# Side chains at the interface of a flavin reductase minibinder

The starting design is a 75-residue minibinder that rests three helices and a C-terminal tail against its target, a flavin reductase from Thermoprotei. All structures and binding outcomes here are predictions from modeled complexes, not measurements.

Target sequence: MELADIFRDVMRRYPTGVTVVTSYLEGAPSGLTVNSFTSISIKPPTIGVFITTGSTGYRAIRSTGLYAVNILKHDQDWIAKRFSLDPPGKRFIDLRWFRSRVLGLPVISDSLAYIEAKVVSEIDIADHTLFVGEVVSAEILNDAEPLVYHMRTYKKV

Starting binder: MRKFDFDEVLYDLVEWFDEKYGPLSKGQREKLAEYVEYYLKDTEENGGDNSYEAFMERLEDDAKDLVDSPEFLFQ

Structure prediction before any mutation:
Amino acid sequence: MELADIFRDVMRRYPTGVTVVTSYLEGAPSGLTVNSFTSISIKPPTIGVFITTGSTGYRAIRSTGLYAVNILKHDQDWIAKRFSLDPPGKRFIDLRWFRSRVLGLPVISDSLAYIEAKVVSEIDIADHTLFVGEVVSAEILNDAEPLVYHMRTYKKV
Amino acid sequence: MRKFDFDEVLYDLVEWFDEKYGPLSKGQREKLAEYVEYYLKDTEENGGDNSYEAFMERLEDDAKDLVDSPEFLFQ
Repeated sequence: MELADIFRDVMRRYPTGVTVVTSYLEGAPSGLTVNSFTSISIKPPTIGVFITTGSTGYRAIRSTGLYAVNILKHDQDWIAKRFSLDPPGKRFIDLRWFRSRVLGLPVISDSLAYIEAKVVSEIDIADHTLFVGEVVSAEILNDAEPLVYHMRTYKKV
Repeated sequence: MRKFDFDEVLYDLVEWFDEKYGPLSKGQREKLAEYVEYYLKDTEENGGDNSYEAFMERLEDDAKDLVDSPEFLFQ
């Protein structure tokens, strides 16, 4: 078994929450589903996302210096799929979203919660860029159960 | 609505992805096939250059986001 195959198999067993990272590209809302969201610290409140270098998402975040993390709830696997599998320009069509309270970033309506951040550091690692963000605001939008991804499928808790 | 050959587009996208992000698993190749299917079906006017080369460049660029997705990353 090649290392890549066993690595994929190992990582499939690690359950994650599901997020959509949003910003703007050329004045239009931009967003993508990412596997790689993490909290880093409380003081200051700090998060990170790994984004493929040179992607639409990379260009959006880099152009604004801002991003929001939309934590999805259990019945939003269709949103996760849209922000993965649809072309970037089609993702916000007929989707309810609003502007975040402080930075005016796209927030997916009925998400579990969102965090808005200013980029404070960019670190290139392999084929990705780590966007370190200092959190400027966060909001819980409802009490629903989260969307989980595990073993190639979306699940609820 | 534009139509390019599915097999040609998929072959070129898979080769490009394998070079940049590979080695690709069978599951990842299947996801690229789903992406191409949707992309060809949903393709409208490009607003400019309509060549195969321009189409592939846009597709390759748009598809980079897939790498970060649960739908692809460890498939």

Helix 1 puts binder Y21 against target T52 and D127, and the following loop passes target R8. Helix 2 lays Y35, Y38 and Y39 along target L85 to P87. From helix 3, D65 forms a salt bridge with target R91, and D68 hydrogen bonds to target T52 and H128. The tail reaches target M11, R12, Y149 and Y154.

Mutations always refer to the binder. Each variant is built on and compared with the template, meaning the best design so far.

## Helices 1 and 2

Y21V is predicted to make binding weaker. The tyrosine lies against target T52 and D127, whereas valine only grazes D127. Binder S25 also loses contact with target R8, and binder Q75 loses its hydrogen bond to target Y149. A short, branched side chain probably cannot span the gap that the ring fills.

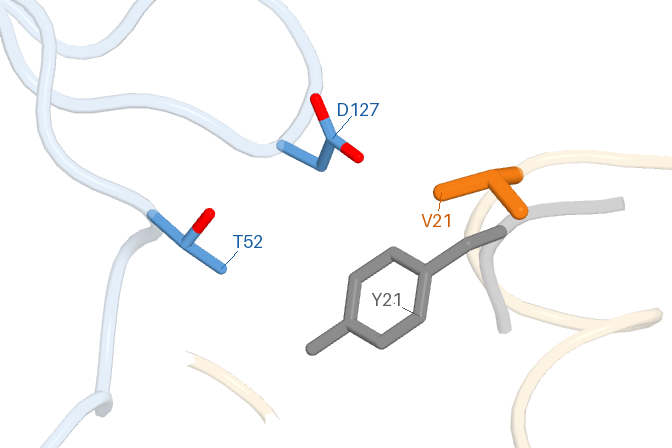
Y21V beside target T52 and D127, with the old side chain in gray, the new one in orange and target residues in blue. Throughout, dashed lines are the polar contacts of just the one model drawn; the discussion ignores those that don't recur across predictions.

D42Y increases the binder's predicted affinity for the target. The aspartate on helix 2 forms a salt bridge with target K90, while tyrosine rests against both K90 and P87. Binder Q75 also gains contact with target R152. Aromatic rings sit well on proline and on lysine's aliphatic stem, which may be worth more here than the ion pair. This variant becomes the template.

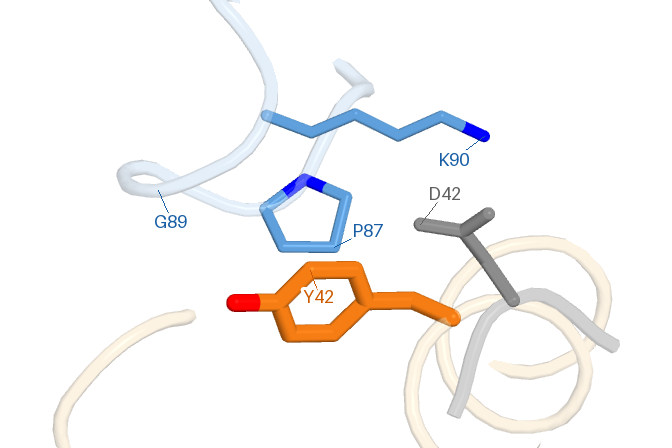
D42Y with target P87, G89 and K90.

## Helix 3 and the loops

L24V+D62E+L73M comes out as strongly unfavorable for modeled binding. Loop residue 24 loses its faint touch on target R8, residue 62 on helix 3 stays against target P88, and tail residue 73 remains peripheral. Elsewhere, hydrogen bonds disappear between binder D65 and target S55, and between the binder's P70 backbone and target Y149. The small local changes do not explain so large a drop.

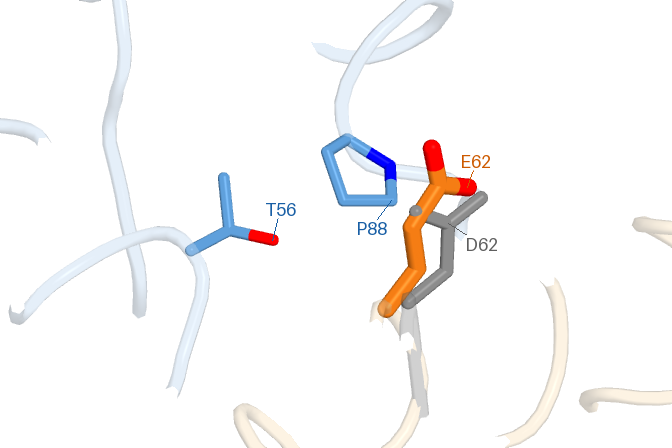
D62E with target T56 and P88.

Y39F+D65E+F74W makes predicted binding much weaker. Both aromatic replacements keep their contacts, F39 with target P87 and W74 with target F7, R8, M11 and R12. Binder E65 still pairs with target R91 but no longer hydrogen bonds to S55, and binder P70 loses its hold on target T33 and its hydrogen bond to Y149. The longer acid or the bulkier ring may displace the tail, though neither is tested alone.

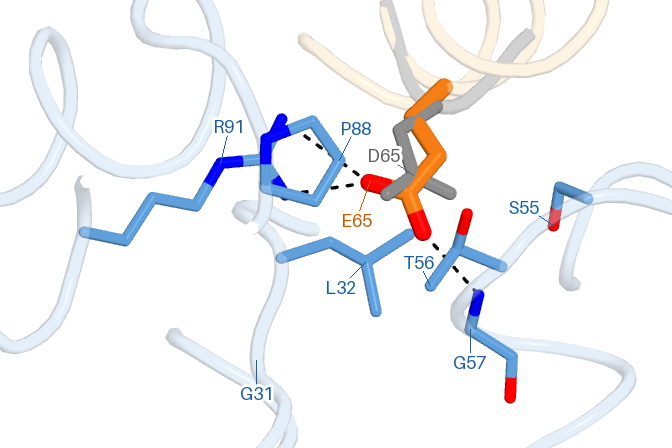
D65E among target L32, S55, T56, G57 and R91.

On helix 3, K64M leaves the computed affinity about the same. Lysine lies against target S55, and methionine extends that contact to G54, while binder D65 loses its hydrogen bond to target S55. The positive charge appears dispensable, but the template stays as it is.

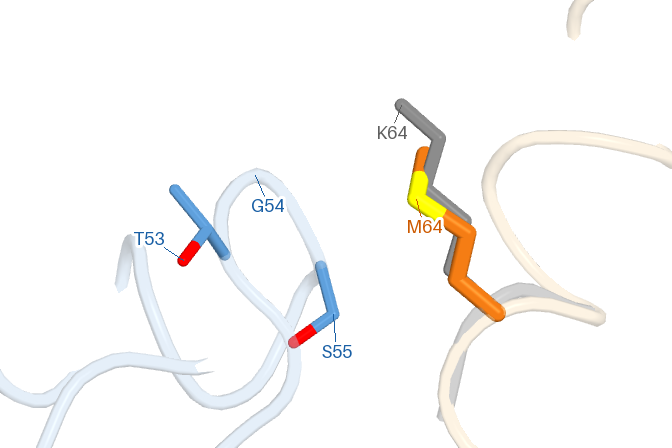
K64M beside target T53, G54 and S55.

For L24F+E34D+E71K, the prediction is strongly unfavorable. In the template, binder L24 and E34 only brush the target, while E71 in the tail sits against target S84 and hydrogen bonds to Y154. The variant cannot be placed reliably on the target, so its contacts are unknown and the charge reversal is only a suspect.

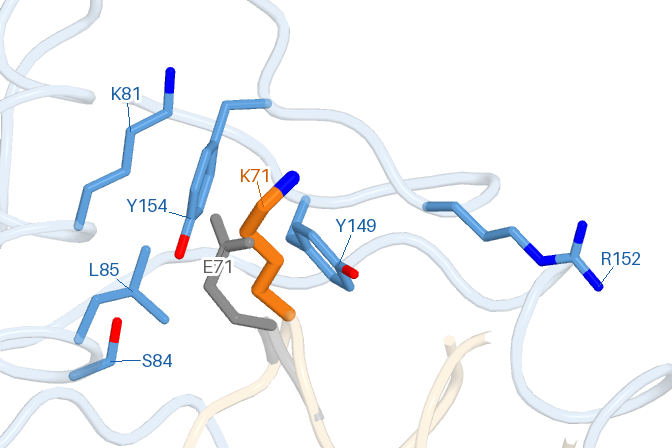
E71K with target K81, S84, L85, Y149, R152 and Y154.

L24V+S25A+D65V is expected to make binding much weaker. Again, no trustworthy bound arrangement emerges. Valine cannot reproduce the salt bridge from binder D65 to target R91, or its hydrogen bonds to target S55 and the G57 backbone. That is a plausible cost, although the loop beside target R8 changes too.

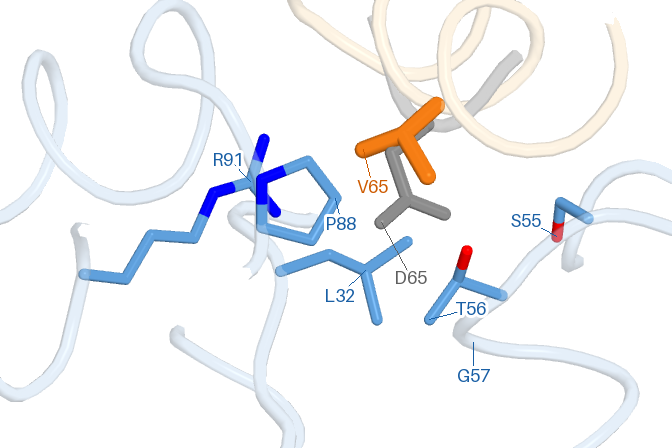
D65V with target L32, S55, G57 and R91.

## The chain ends and their surroundings

Near the binder's N-terminus, F4Y does not appreciably alter predicted affinity. Neither ring makes lasting contact with the target, so the added hydroxyl presumably has nothing to engage there. The template keeps F4.

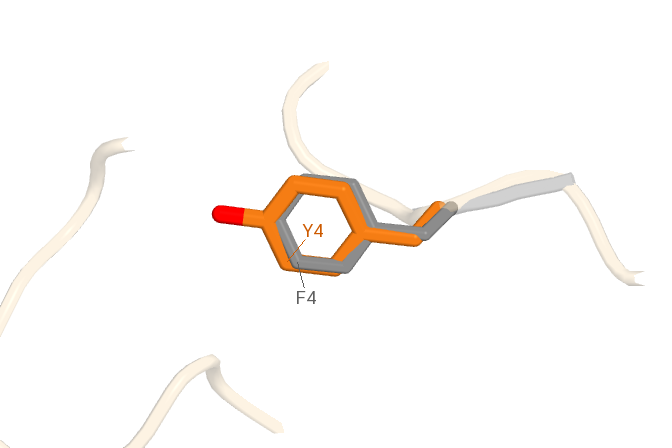
F4Y, with no target residue near enough to draw.

Q28M+K64E+F74M is strongly unfavorable in the model. On helix 2, M28 gives up glutamine's hydrogen bond to target R8, and binder P23 and S25 lose their contacts with that arginine as well. In the tail, M74 leaves target F7 and R8, keeps M11 and reaches toward Y149 and R152. Binder E64 adds contact with target T52. The broad retreat from target R8 may outweigh the gains, but no single mutation can be blamed.

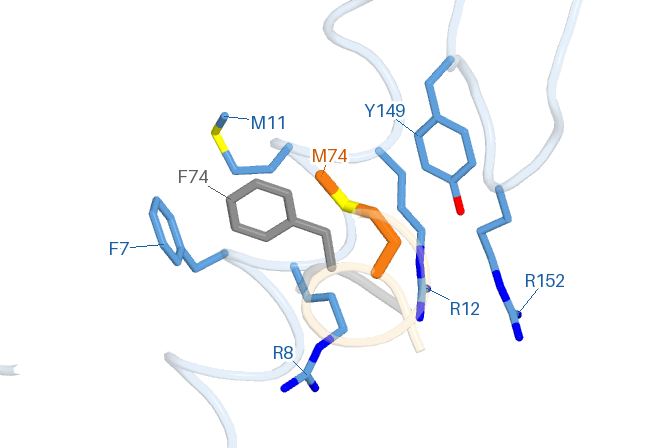
F74M among target F7, R8, M11, R12, Y149 and R152.

N50L+K64M+L73K makes predicted binding stronger. Loop residue 50 has no persistent target contact in either form, and residue 73 merely trades a light touch on target R8 and N35 for one on S36. Binder M64 again covers target G54 and S55, while binder D65 loses its hydrogen bond to S55 and settles against target R91. Since K64M alone is about neutral, the gain probably involves the other mutations or the combination, though the contacts offer no clear reason. All three join D42Y in the template.

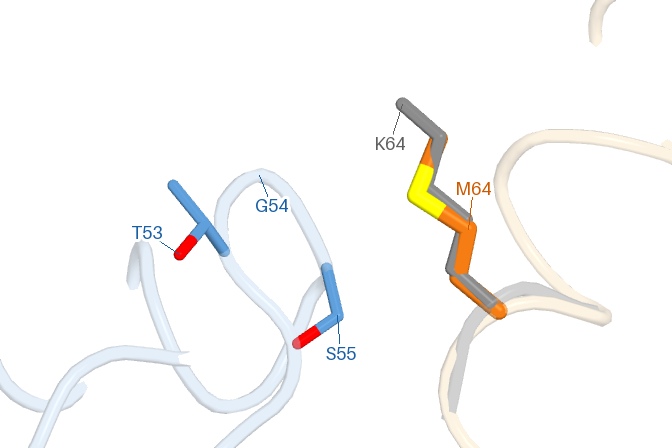
K64M with target T53, G54 and S55.

## The helical face and the tail

Modeling rates Y21N+Y38L+L66M as strongly unfavorable. Binder N21 hydrogen bonds to target D127 but leaves T52. On helix 2, Y38 lies over target D86 and P87, whereas leucine only skims L85 and D86. Binder M66 makes firmer contact with target L85, which apparently cannot offset the removal of the rings.

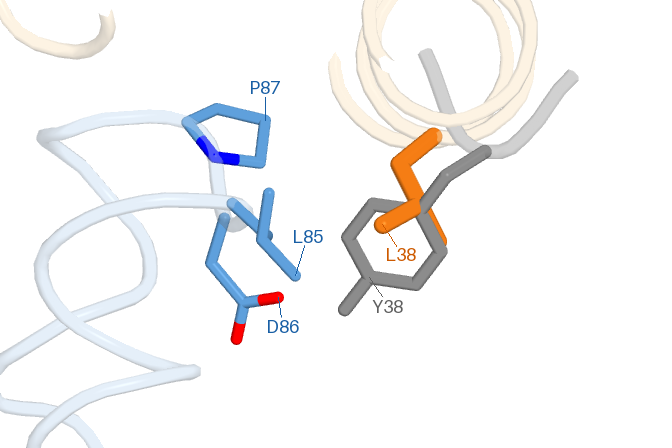
Y38L beside target L85, D86 and P87.

In the tail, E71K alone decreases predicted affinity. Glutamate hydrogen bonds to target Y154. Lysine instead lies against Y149 and Y154 and bonds to the backbone of target R152, while binder D65 sits less closely on target R91. One possible reason for the loss is that a positive charge suits this patch poorly, with target K81 and R152 nearby.

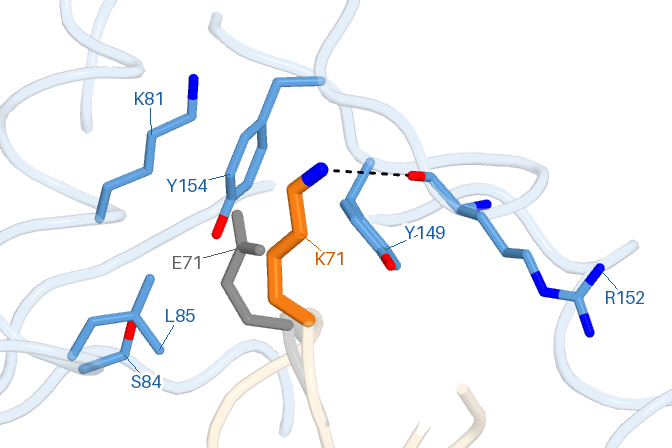
E71K among target K81, Y149, R152 and Y154.

Y39I+M64S+S69D makes modeled binding much weaker. Binder I39 still meets target P87, S64 keeps target S55 but loses G54, and D69 retains the hydrogen bond to target S84. Their neighbors are affected too: binder Y38 slips off target P87, and binder E71 loses its hydrogen bond to target Y154. The cost may be spread over several small disturbances.

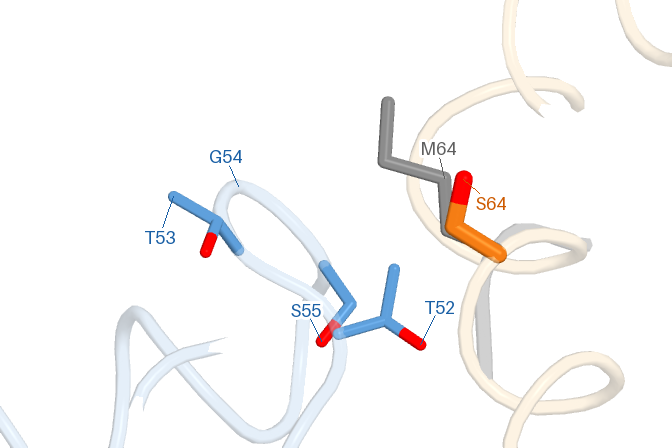
M64S beside target T52, T53, G54 and S55.

The computed effect of P23S+Y39W+N46D is strongly unfavorable. Loop residue 23 keeps its backbone hydrogen bond to target R8 but loses contact with A4. Binder W39 stays on target P87, and residue 46 remains without a stable target partner. The bond from the binder's P70 backbone to target Y149 also goes. A looser loop or a crowded helix 2 could contribute, but the contacts do not settle it.

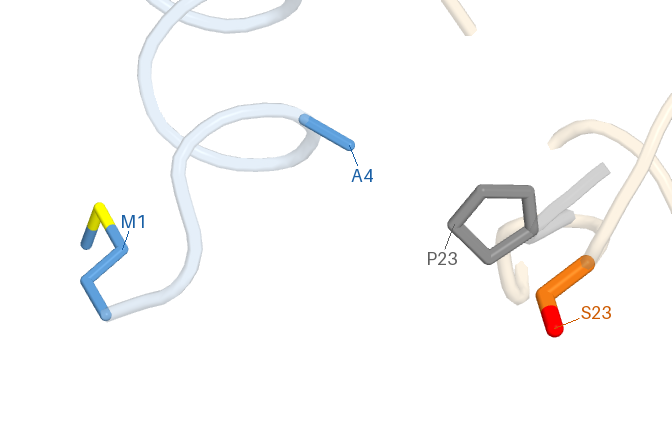
P23S with target M1 and A4.

## Around the target's arginines and tyrosines

S25R+D61P+D65Q sharply decreases the binder's expected affinity. Helix 3 loses its salt bridges to target R59 and R91, with P61 now on target G54 and S55 and Q65 bonding to target T52. The binder shifts position, and like charges end up close together: binder R25 near target R8, and binder R58 near target R59. Lost ion pairs, repulsion and a proline within a helix are all plausible contributors.

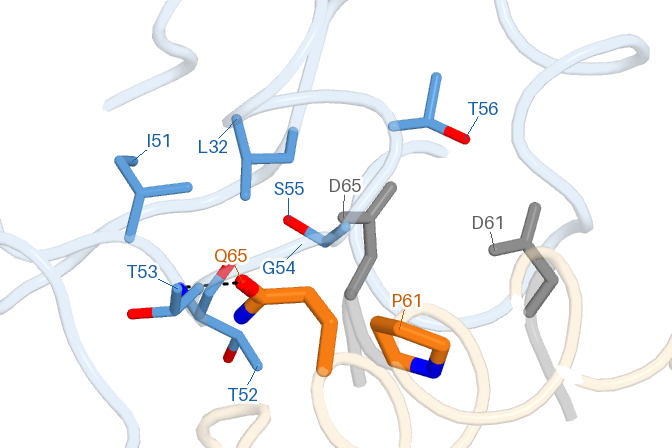
D65Q and D61P with target L32, T52, G54 and S55.

Y21F+P23K+E71I makes little difference to predicted binding. Binder F21 keeps a ring on target T52, and K23 preserves the backbone hydrogen bond to target R8. Binder I71 exchanges the hydrogen bond to target Y154 for nonpolar contact with S84, L85, Y149 and Y154. The salt bridge from binder D61 to target R59 is lost, so gains and losses may be canceling. The template is unchanged.

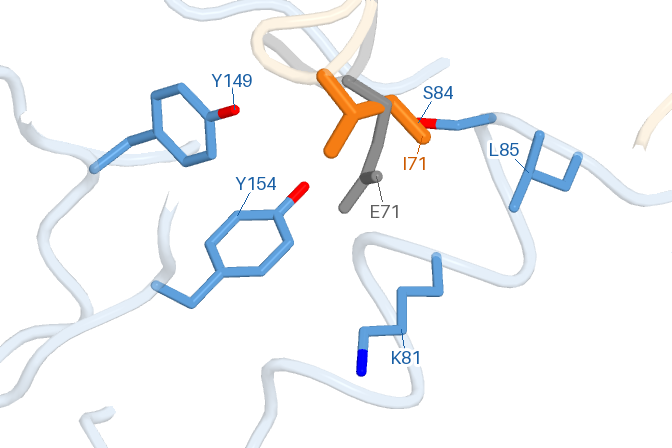
E71I among target K81, S84, L85, Y149 and Y154.

L24I+D65N+F74H is predicted to be strongly unfavorable. Asparagine is close to aspartate in size but uncharged, and binder N65 loses both the salt bridge to target R91 and the hydrogen bond to the G57 backbone. Binder H74 holds target M11 but lets go of R8, while residue 24 remains marginal. The missing charge is a likely factor, though it is not isolated.

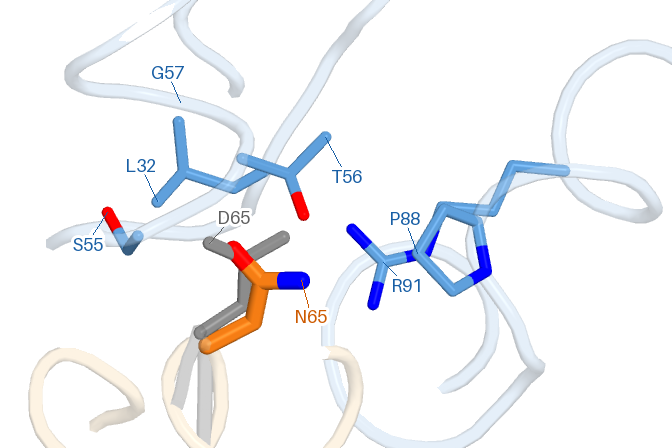
D65N among target L32, S55, T56, G57, P88 and R91.

## The interface as a whole

The best design is the starting binder with D42Y+N50L+K64M+L73K. It is predicted to bind far better than the start, and its interface is modeled with confidence.

Final binder: MRKFDFDEVLYDLVEWFDEKYGPLSKGQREKLAEYVEYYLKYTEENGGDLSYEAFMERLEDDAMDLVDSPEFKFQ

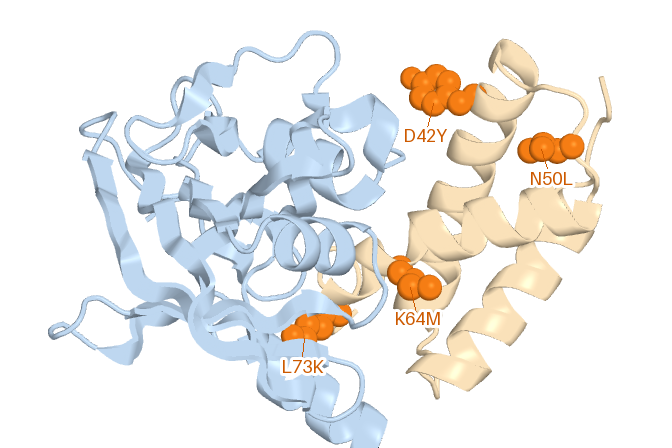
The whole final complex, with the target in pale blue, the binder in pale orange and side chains that differ from the start as orange spheres.

The predictions favor aromatic side chains along target L85 to P87, supplied by binder Y35, Y38, Y39 and Y42. Of these, Y42 has the cleanest evidence, since it helps as a single mutation. They also favor a ring at binder position 21 that reaches target T52.

On helix 3, the models favor aspartate at 65, facing target R91 and the G57 backbone. Every replacement fares much worse, as does every replacement of binder F74 beside target R8 and M11, though always alongside other mutations. Binder D68, P70 and Q75 supply further hydrogen bonds but are never varied. Position 64 accepts lysine or methionine, and position 71 takes glutamate or, in one combination, isoleucine.

The predictions argue against a small side chain at binder position 21 and lysine at 71. With less certainty about the individual mutations, they also disfavor combinations that strip the acids from helix 3, pull the binder off target R8, or break the hydrogen bond between the binder's P70 backbone and target Y149.